Substitutions in a minibinder against a Bacillota phosphoesterase

The target is a phosphoesterase from Bacillota, or possibly one domain of it, with the sequence: MKILVISDTHGAIHEIVKVIENMEKPQLILHLGDYVEDGEKIEKETGIKVEMVRGNGDFFNKRYEDDKVLEIEGKRIFMTHGHRYGVRHGVLNLLYRAEELKADIVLYGHTHVPMITKDAGIFVMNPGSPTHPRGFYKSKTYGIINIKDTIDMTIEKIKF

The starting minibinder is: SREEIISALQKAKDAGYPIEGIEEMSDEQLIIMLKQLAQQFEFLYTSKSPRKDPDYTEENRKEYKRQHEKYLRKYKKFKAQQ

In silico complex, binder last:
Amino acid sequence: MKILVISDTHGAIHEIVKVIENMEKPQLILHLGDYVEDGEKIEKETGIKVEMVRGNGDFFNKRYEDDKVLEIEGKRIFMTHGHRYGVRHGVLNLLYRAEELKADIVLYGHTHVPMITKDAGIFVMNPGSPTHPRGFYKSKTYGIINIKDTIDMTIEKIKF
Amino acid sequence: SREEIISALQKAKDAGYPIEGIEEMSDEQLIIMLKQLAQQFEFLYTSKSPRKDPDYTEENRKEYKRQHEKYLRKYKKFKAQQ
């Protein structure tokens, strides 16, 4: 199952929608917040199901949850924006929560810094931002997850 | 020392890594941030995604590897002092 992971679109979806139109279609899109309205527009424009969580910029939106756990191909995916776990102070609290939830995968955003790692048997991804990159490698990015017998993850650069 | 770690984290913040509250971090938080920075630089020099970028140079890769080794050493040293 191919999953597209995006976060922190901040009102700008044109480039990521073009990327989606020119790729092998994912079965699911996960939007990690800032802003959930962007996730709604992406779903409408692409016809691909988008699951969403609220970011810190989505505080007044009462239609979506702050955290979500999905079960996909027998894997538990914990998705969150990360701001409630203080991820700018490090991912310690995020990892504790992921362990409590028995997650196989934790997805977070907020920092605009792309990352893939594994901690305590948990796959960890931040897709970065397709619009406002930060960190040492300041490229516009998104994430891809493929789940079959194994979990495969990549970070991809937007080349426009 | 704690002071050396705070200085290293401040340099990472000044270089664009989004860190908050460096001066208020506990020793456990400082240890985790060092580990996380080491992991970030390991991702940058080992991942195929940065290497696909035509603006990503061999000099970038060497620098990220050097930074990975630097933060990994700081992590191991500071953790051992606890």
């Amino acid at each position: 199952m191919k999953i597209l992971v995006i976060s922190d679109t901040h009102g700008a979806i044109h480039e990521i929608v073009k990327v989606i139109e020119n790729m092998e279609k994912p079965q699911l899109i996960l939007h990690l917040g800032d802003y959930v309205e962007d996730g709604e527009k992406i779903e409408k424009e692409t016809g691909i199901k988008v699951e969403m969580v609220r970011g810190n910029g989505d505080f007044f939106n009462k239609r979506y949850e702050d955290d979500k756990v999905l079960e996909i191909e027998g894997k538990r995916i914990f998705m969150t924006h990360g701001h409630r776990y203080g991820v700018r102070h490090g991912v310690l609290n995020l990892l504790y929560r992921a362990e409590e939830l028995k997650a196989d995968i934790v997805l977070y955003g907020h920092t605009h810094v792309p990352m893939i790692t594994k901690d305590a048997g948990i796959f960890v991804m931040n897709p970065g931002s397709p619009t406002h990159p930060r960190g040492f490698y300041k490229s516009k990015t998104y994430g891809i997850i493929n789940i079959k017998d194994t979990i495969d993850m990549t970070i991809e650069k937007i080349k426009f | 020392s704690r002071e050396e770690i705070i200085s290293a984290l401040q340099k990472a913040k000044d270089a664009g890594y989004p860190i908050e509250g460096i001066e208020e971090m506990s020793d456990e938080q400082l240890i985790i941030m060092l580990k996380q920075l080491a992991q970030q630089f390991e991702f940058l020099y080992t991942s195929k995604s940065p290497r696909k970028d035509p603006d990503y140079t061999e000099e970038n890769r060497k620098e990220y590897k050097r930074q990975h080794e630097k933060y990994l050493r700081k992590y191991k040293k500071f953790k051992a002092q606890q």

All structures and binding effects here come from computation, and none was measured.

The first variant, E20V/Q39K, ranks far worse than the start. In the starting binder, loop residue Glu20 lies against target Arg88 and His89, holding Arg88 through a salt bridge and a backbone hydrogen bond, while Gln39 in helix 2 rests on target Met115. Valine cannot form that salt bridge, and lysine adds a positive charge near Met115. The variant has no reliable modelled placement, so neither explanation can be checked.

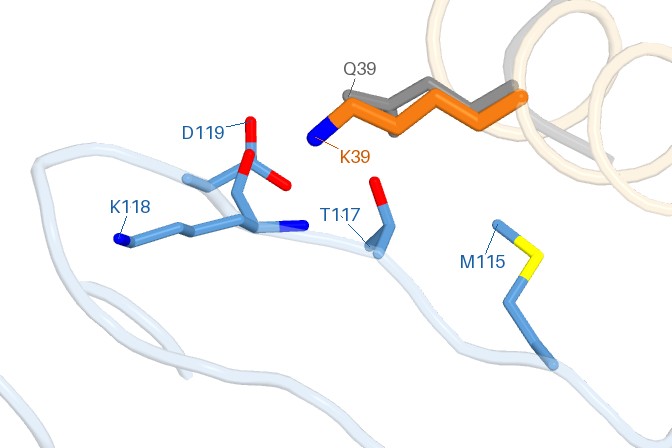
Q39K, laid onto the earlier design's pose, near target Met115, Thr117, Lys118 and Asp119, with the old side chain gray, the new one orange and target residues blue. The close-ups each come from a single predicted structure, whose polar contacts are dashed; the discussion ignores those that don't recur across predictions.

E63M leaves predicted affinity about the same. Neither glutamate nor methionine at this helix 4 position makes lasting contact with the target, which probably explains the indifference. The start remains the running best.

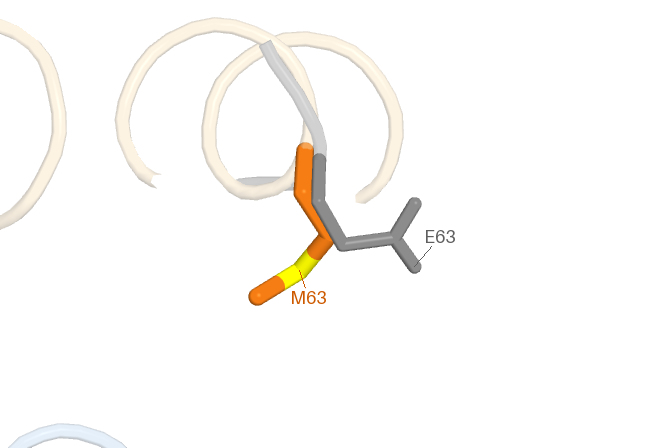
E63M, with no target residue near enough to draw.

K52E/D53Q is expected to be a weaker binder and is dropped. Binder Lys52 in helix 3 only grazes target Lys159, and glutamate there makes no steady contact. Loop residue Asp53 has a hydrogen bond to target Tyr137 and a salt bridge to Lys157. Gln53 still lies against both but loses these bonds, and instead bonds to target Ser139, while binder Asp55 picks up a hydrogen bond to Tyr137. Losing the charge pair is a plausible cost.

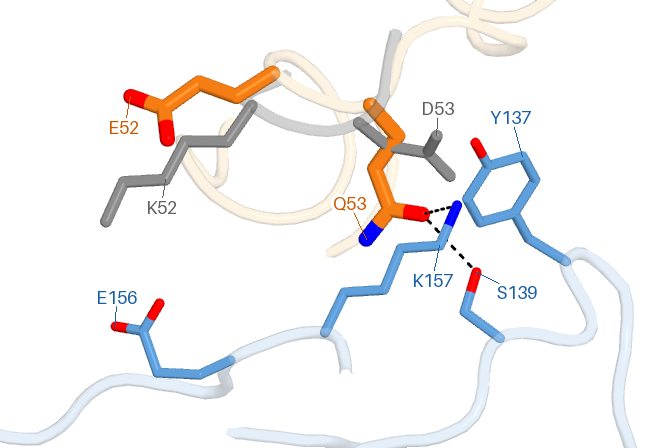
D53Q and K52E with target Tyr137, Ser139, Glu156 and Lys157.

With G16Q, the modelled interaction gets weaker. Binder Gly16, in the loop after helix 1, forms a backbone hydrogen bond with target Gly135. Glutamine gives this up for contact with target Lys138. Glycine permits backbone angles that other residues find costly, and the close approach may need them, so it stays.

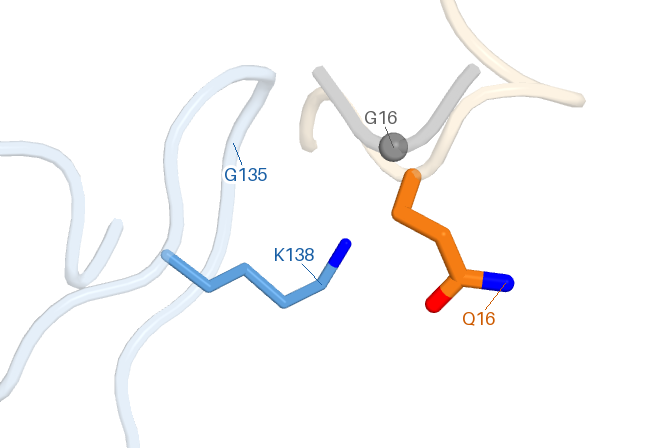
G16Q beside target Gly135 and Lys138.

F41L ranks far worse. Both side chains at this helix 2 position touch target Phe136, but with leucine, binder Gln40 and Leu44 lose their contact with that ring, and Gln40 now meets target Val113. Binder Asp53 also stops packing against target Tyr137. The larger aromatic side chain seems to organize the pocket around Phe136, and it is retained.

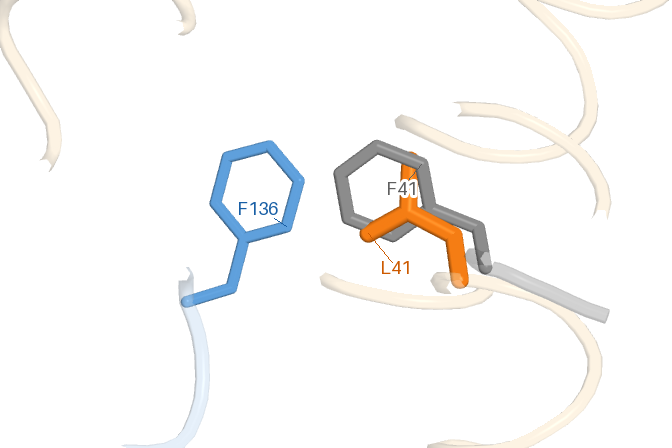
F41L next to target Phe136.

Predicted affinity is higher for D27N/D55E, which becomes the running best. Binder position 27 in helix 2 has no steady target contact either way. Loop residue Asp55 only brushes target Lys157, whereas the longer Glu55 forms a salt bridge with it. That extra reach is a plausible source of the gain, although the substitutions are not tested apart and binder Asp53 loses its packing on target Tyr137.

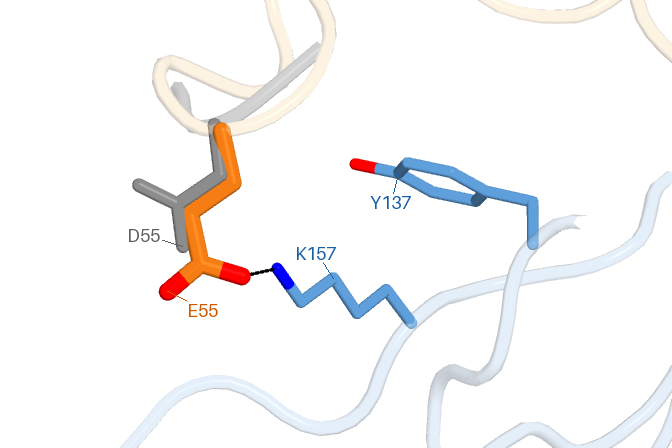
D55E with target Tyr137 and Lys157.

F43L/K48M is expected to reduce affinity sharply and is set aside. Binder Phe43 in helix 2 covers a hydrophobic patch of target Pro114, Met115, Ile116 and Ile155. Leucine keeps Pro114 and Ile155 and meets Tyr137, but leaves the other two. In helix 3, Lys48 rests on target Tyr137, while Met48 merely skims Lys157. Binder Leu37 also leaves target Phe136, and Asp53 loses its hydrogen bond to Tyr137. Leucine may be too small for the patch, though either substitution could contribute.

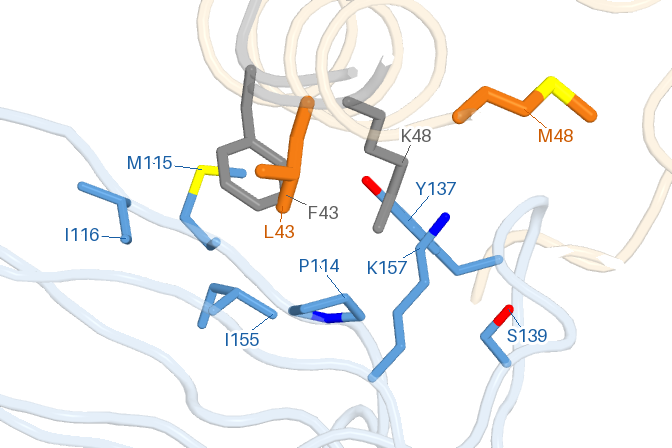
F43L and K48M among target Pro114, Met115, Ile116, Tyr137, Ile155 and Lys157.

P50L ranks better and is carried forward. In the running best, binder Pro50 in helix 3 has no persistent target contact, whereas leucine reaches target Tyr137. The added hydrophobic contact apparently outweighs the loss of a hydrogen bond from binder Tyr64 to the backbone of target Phe136.

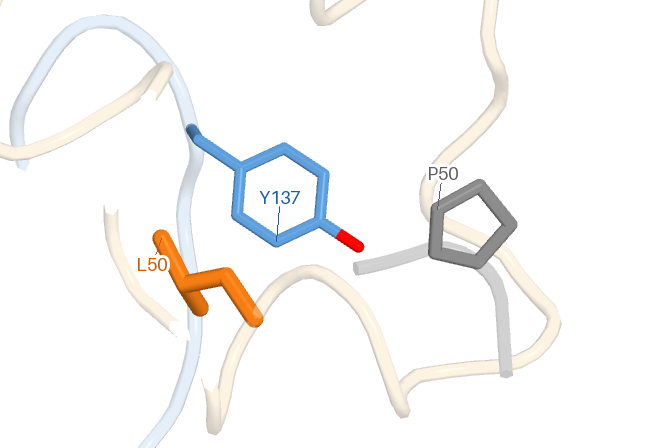
P50L at target Tyr137, with the old binder laid onto the new pose.

For M33E/K35R, both in helix 2, predicted affinity is lower. Binder Met33 lies at the fringe of target His89 and Gly90, while Glu33 presses against Gly90 and bonds to the Val91 backbone. Arg35 keeps the salt bridge that Lys35 makes with target Asp119 and adds a hydrogen bond to the Lys118 backbone. Elsewhere, however, binder Gly16, Tyr17 and Gln36 lose their holds on target Gly135, Val113 and Val91, respectively. The new bonds may come at the expense of the wider fit, and the pair is not kept.

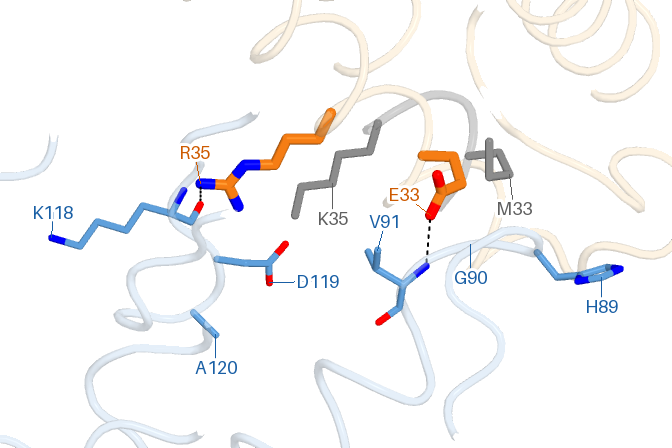
M33E and K35R near target His89, Gly90, Val91, Lys118 and Asp119.

K35E/F43V/D53E/Y64K ranks far below the running best. It has no dependable pose, so only the old contacts offer clues. The substitutions put a like charge opposite target Asp119, shrink the side chain covering the Pro114 patch, lengthen the acid paired with target Lys157, and remove a helix 4 ring that rests on target Tyr137. Their separate costs are unknown.

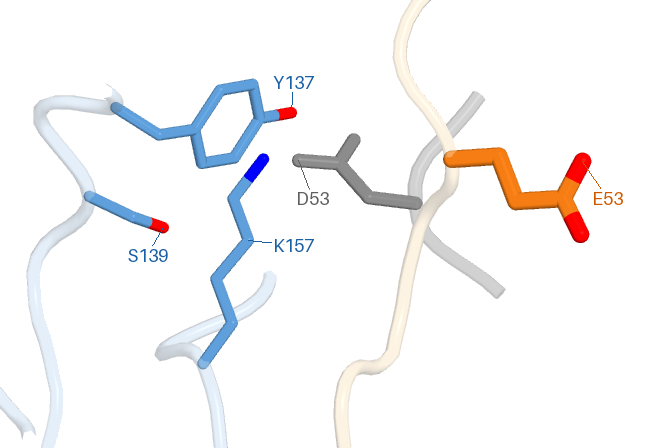
D53E, laid onto the earlier design's pose, with target Tyr137, Ser139 and Lys157.

The modelled interaction gets much weaker with A15Q/Q40R, which is discarded. Binder position 15 in helix 1 touches target Phe136 as either residue. In helix 2, Arg40 keeps the hydrogen bond that Gln40 makes to the target Pro114 backbone, but trades contact with Met115 and Phe136 for Val113 and Pro114. Binder Glu20 also slips off target His89. A long, charged side chain may suit this largely nonpolar site poorly, though Gln15 could also crowd Phe136.

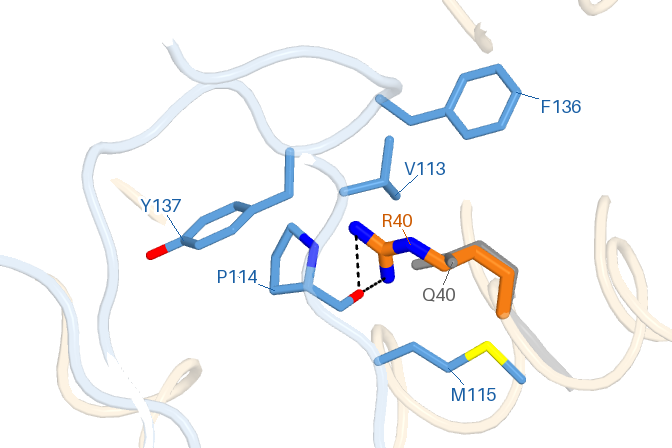
Q40R among target Val113, Pro114, Met115, Phe136 and Tyr137.

E28D/F41A/F43L/E55D is expected to be a much weaker binder and is also dropped. In helix 2, Glu28 rests on target Leu92 and bonds to Tyr96, while Asp28 scarcely reaches either. Ala41 loses target Phe136, and Leu43 again leaves Met115 and Ile116. Binder position 55 is only marginally in contact here with either acid. Binder Gln40 also loses its bond to target Pro114. Every side chain shrinks, and the result fits a need for both phenylalanines without isolating either.

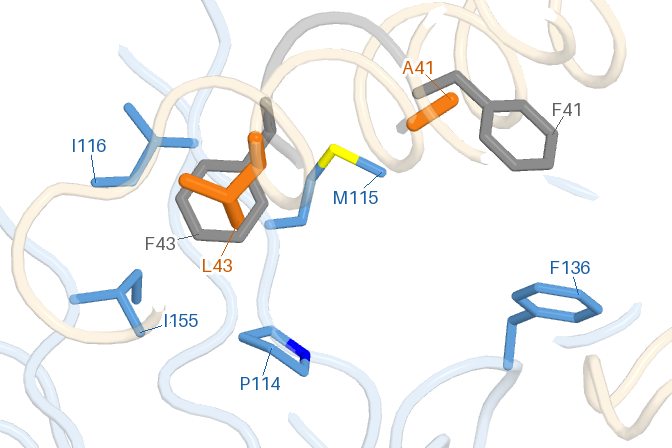
F43L and F41A with target Pro114, Met115, Ile116, Phe136 and Ile155.

E28K/Y64I ranks worse and is not adopted. Despite its reversed charge, binder Lys28 still touches target Leu92 and bonds to Tyr96, and Ile64 touches target Tyr137 as Tyr64 does. These contacts do not explain the result. The cost may be indirect, as binder Leu44 moves from target Phe136 to Tyr137, Leu50 leaves Tyr137, and Asp53 loses its hydrogen bond to it.

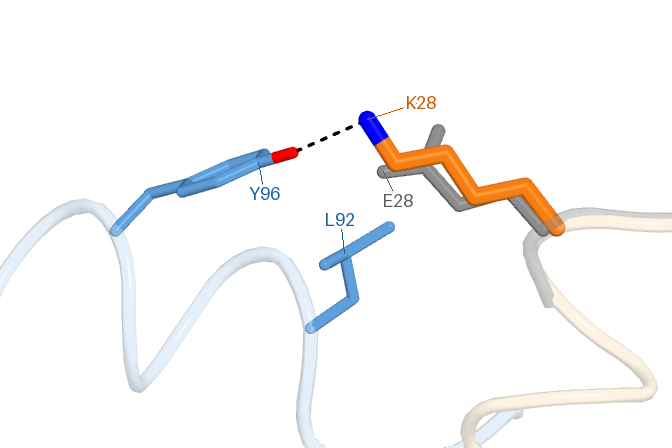
E28K beside target Leu92 and Tyr96.

Predicted affinity is far lower for F41L/Y56R, so the running best stands. Binder Leu41 again touches target Phe136 while Gln40 and Leu44 lose it. Loop residue Tyr56 lies against target Tyr137 and bonds to it through its backbone, but Arg56 hardly reaches it, and binder Tyr64 loses that contact too. F41L alone already ranks far worse, so the share due to Y56R is unclear.

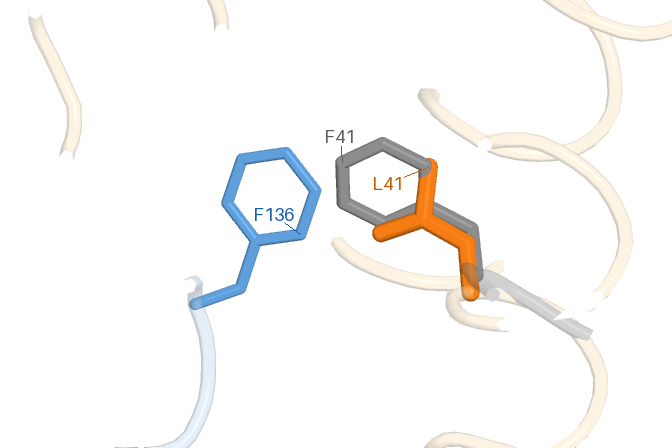
F41L against target Phe136.

Q36E ranks about level with the running best and is not taken up. At this helix 2 position, glutamate keeps both the packing on target Val91 and the hydrogen bond to its backbone. The similar shape seems to matter more than the added charge.

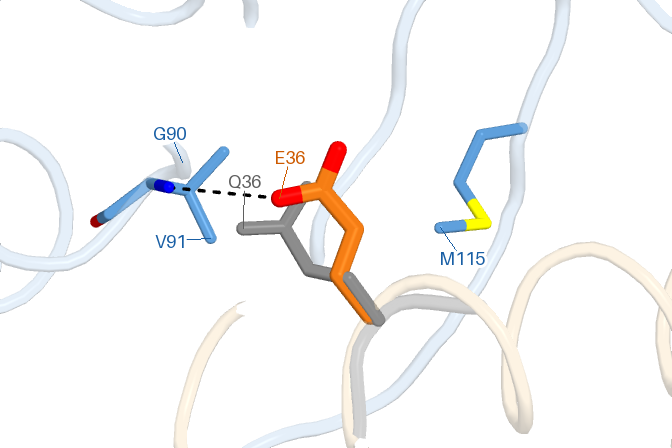
Q36E near target Gly90, Val91 and Met115.

I32H/Q36L/Q40N/N60D is expected to enhance affinity and becomes the running best. In helix 2, Ile32 touches only target Leu92, whereas His32 lies along Gly90, Val91 and Leu92 and bonds to the backbones of the latter two. Leu36 gives up the Val91 hydrogen bond but packs against Gly90, Val91 and Met115. The shorter Asn40 keeps target Pro114 and Met115 while leaving Phe136. In helix 4, Asp60 loses a faint contact with target Tyr137. Elsewhere, binder Ala15 gains a backbone bond to target Lys138 and Leu50 reaches Ile155, while Tyr56 and Tyr64 lose interactions with Tyr137. Histidine may take over the backbone bonding and free position 36 for hydrophobic packing, but no substitution can be credited alone.

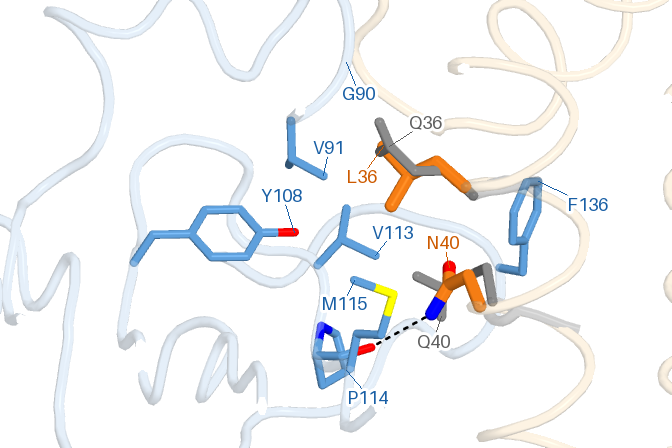
Q36L and Q40N among target Gly90, Val91, Val113, Pro114, Met115 and Phe136.

E28G/N40H ranks far worse and is left behind. Binder Gly28 loses target Leu92, and glycine tends to destabilize helices. His40 keeps the Pro114 hydrogen bond and Met115 contact and adds target Val113 and Phe136, yet binder Ala12, Ala15 and Leu36 lose interactions with target Phe136, Lys138 and Val91, respectively. As with arginine, bulk at position 40 may disturb the fit, although the glycine could be responsible.

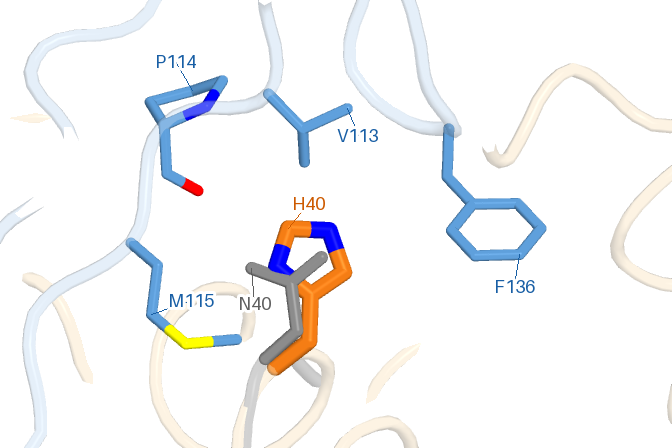
N40H with target Val113, Pro114, Met115 and Phe136.

The overall best carries D27N/I32H/Q36L/Q40N/P50L/D55E/N60D, has a confidently predicted interface and ranks far better than the start. Its sequence is: SREEIISALQKAKDAGYPIEGIEEMSNEQLIHMLKLLAQNFEFLYTSKSLRKDPEYTEEDRKEYKRQHEKYLRKYKKFKAQQ

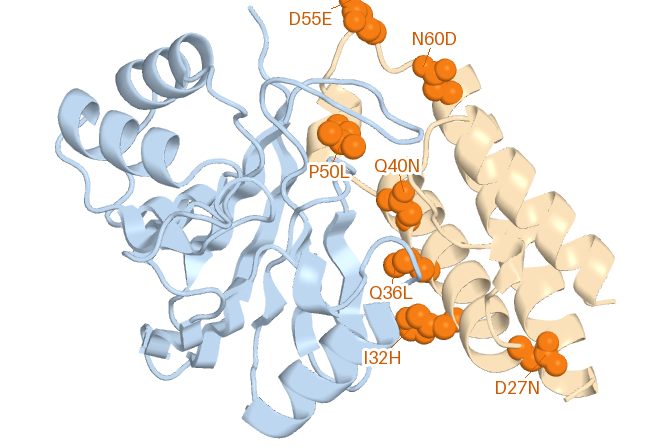
The final complex, with the target pale blue, the binder pale orange and side chains that differ from the start as orange spheres.

Against this target, the predictions favor a hydrophobic center. Binder Phe41, together with Ala12, Ala15, Tyr17, Leu37 and Leu44, surrounds target Phe136, and binder Phe43 covers target Pro114, Met115, Ile116 and Ile155. Leucine at position 50 and tyrosine at 56 supply packing against target Tyr137.

Around that center, they favor side chains that meet exposed target backbone: His32 at target Val91 and Leu92, with hydrophobic Leu36 beside it, and a compact amide at position 40 for target Pro114. Glycine at 16 suits the approach to target Gly135. The favored designs also match charges, with binder Glu20 opposite target Arg88, Lys35 opposite Asp119, and Asp53 and Glu55 opposite Lys157.

The predictions argue most directly against shrinking Phe41 or swapping Gly16 for glutamine. Combined substitutions also suggest avoiding a smaller residue at 43, a bulky one at 40, and replacement of Glu20, Glu28 or Asp53. New local contacts are not enough, since several variants that gain them lose established ones elsewhere and rank worse.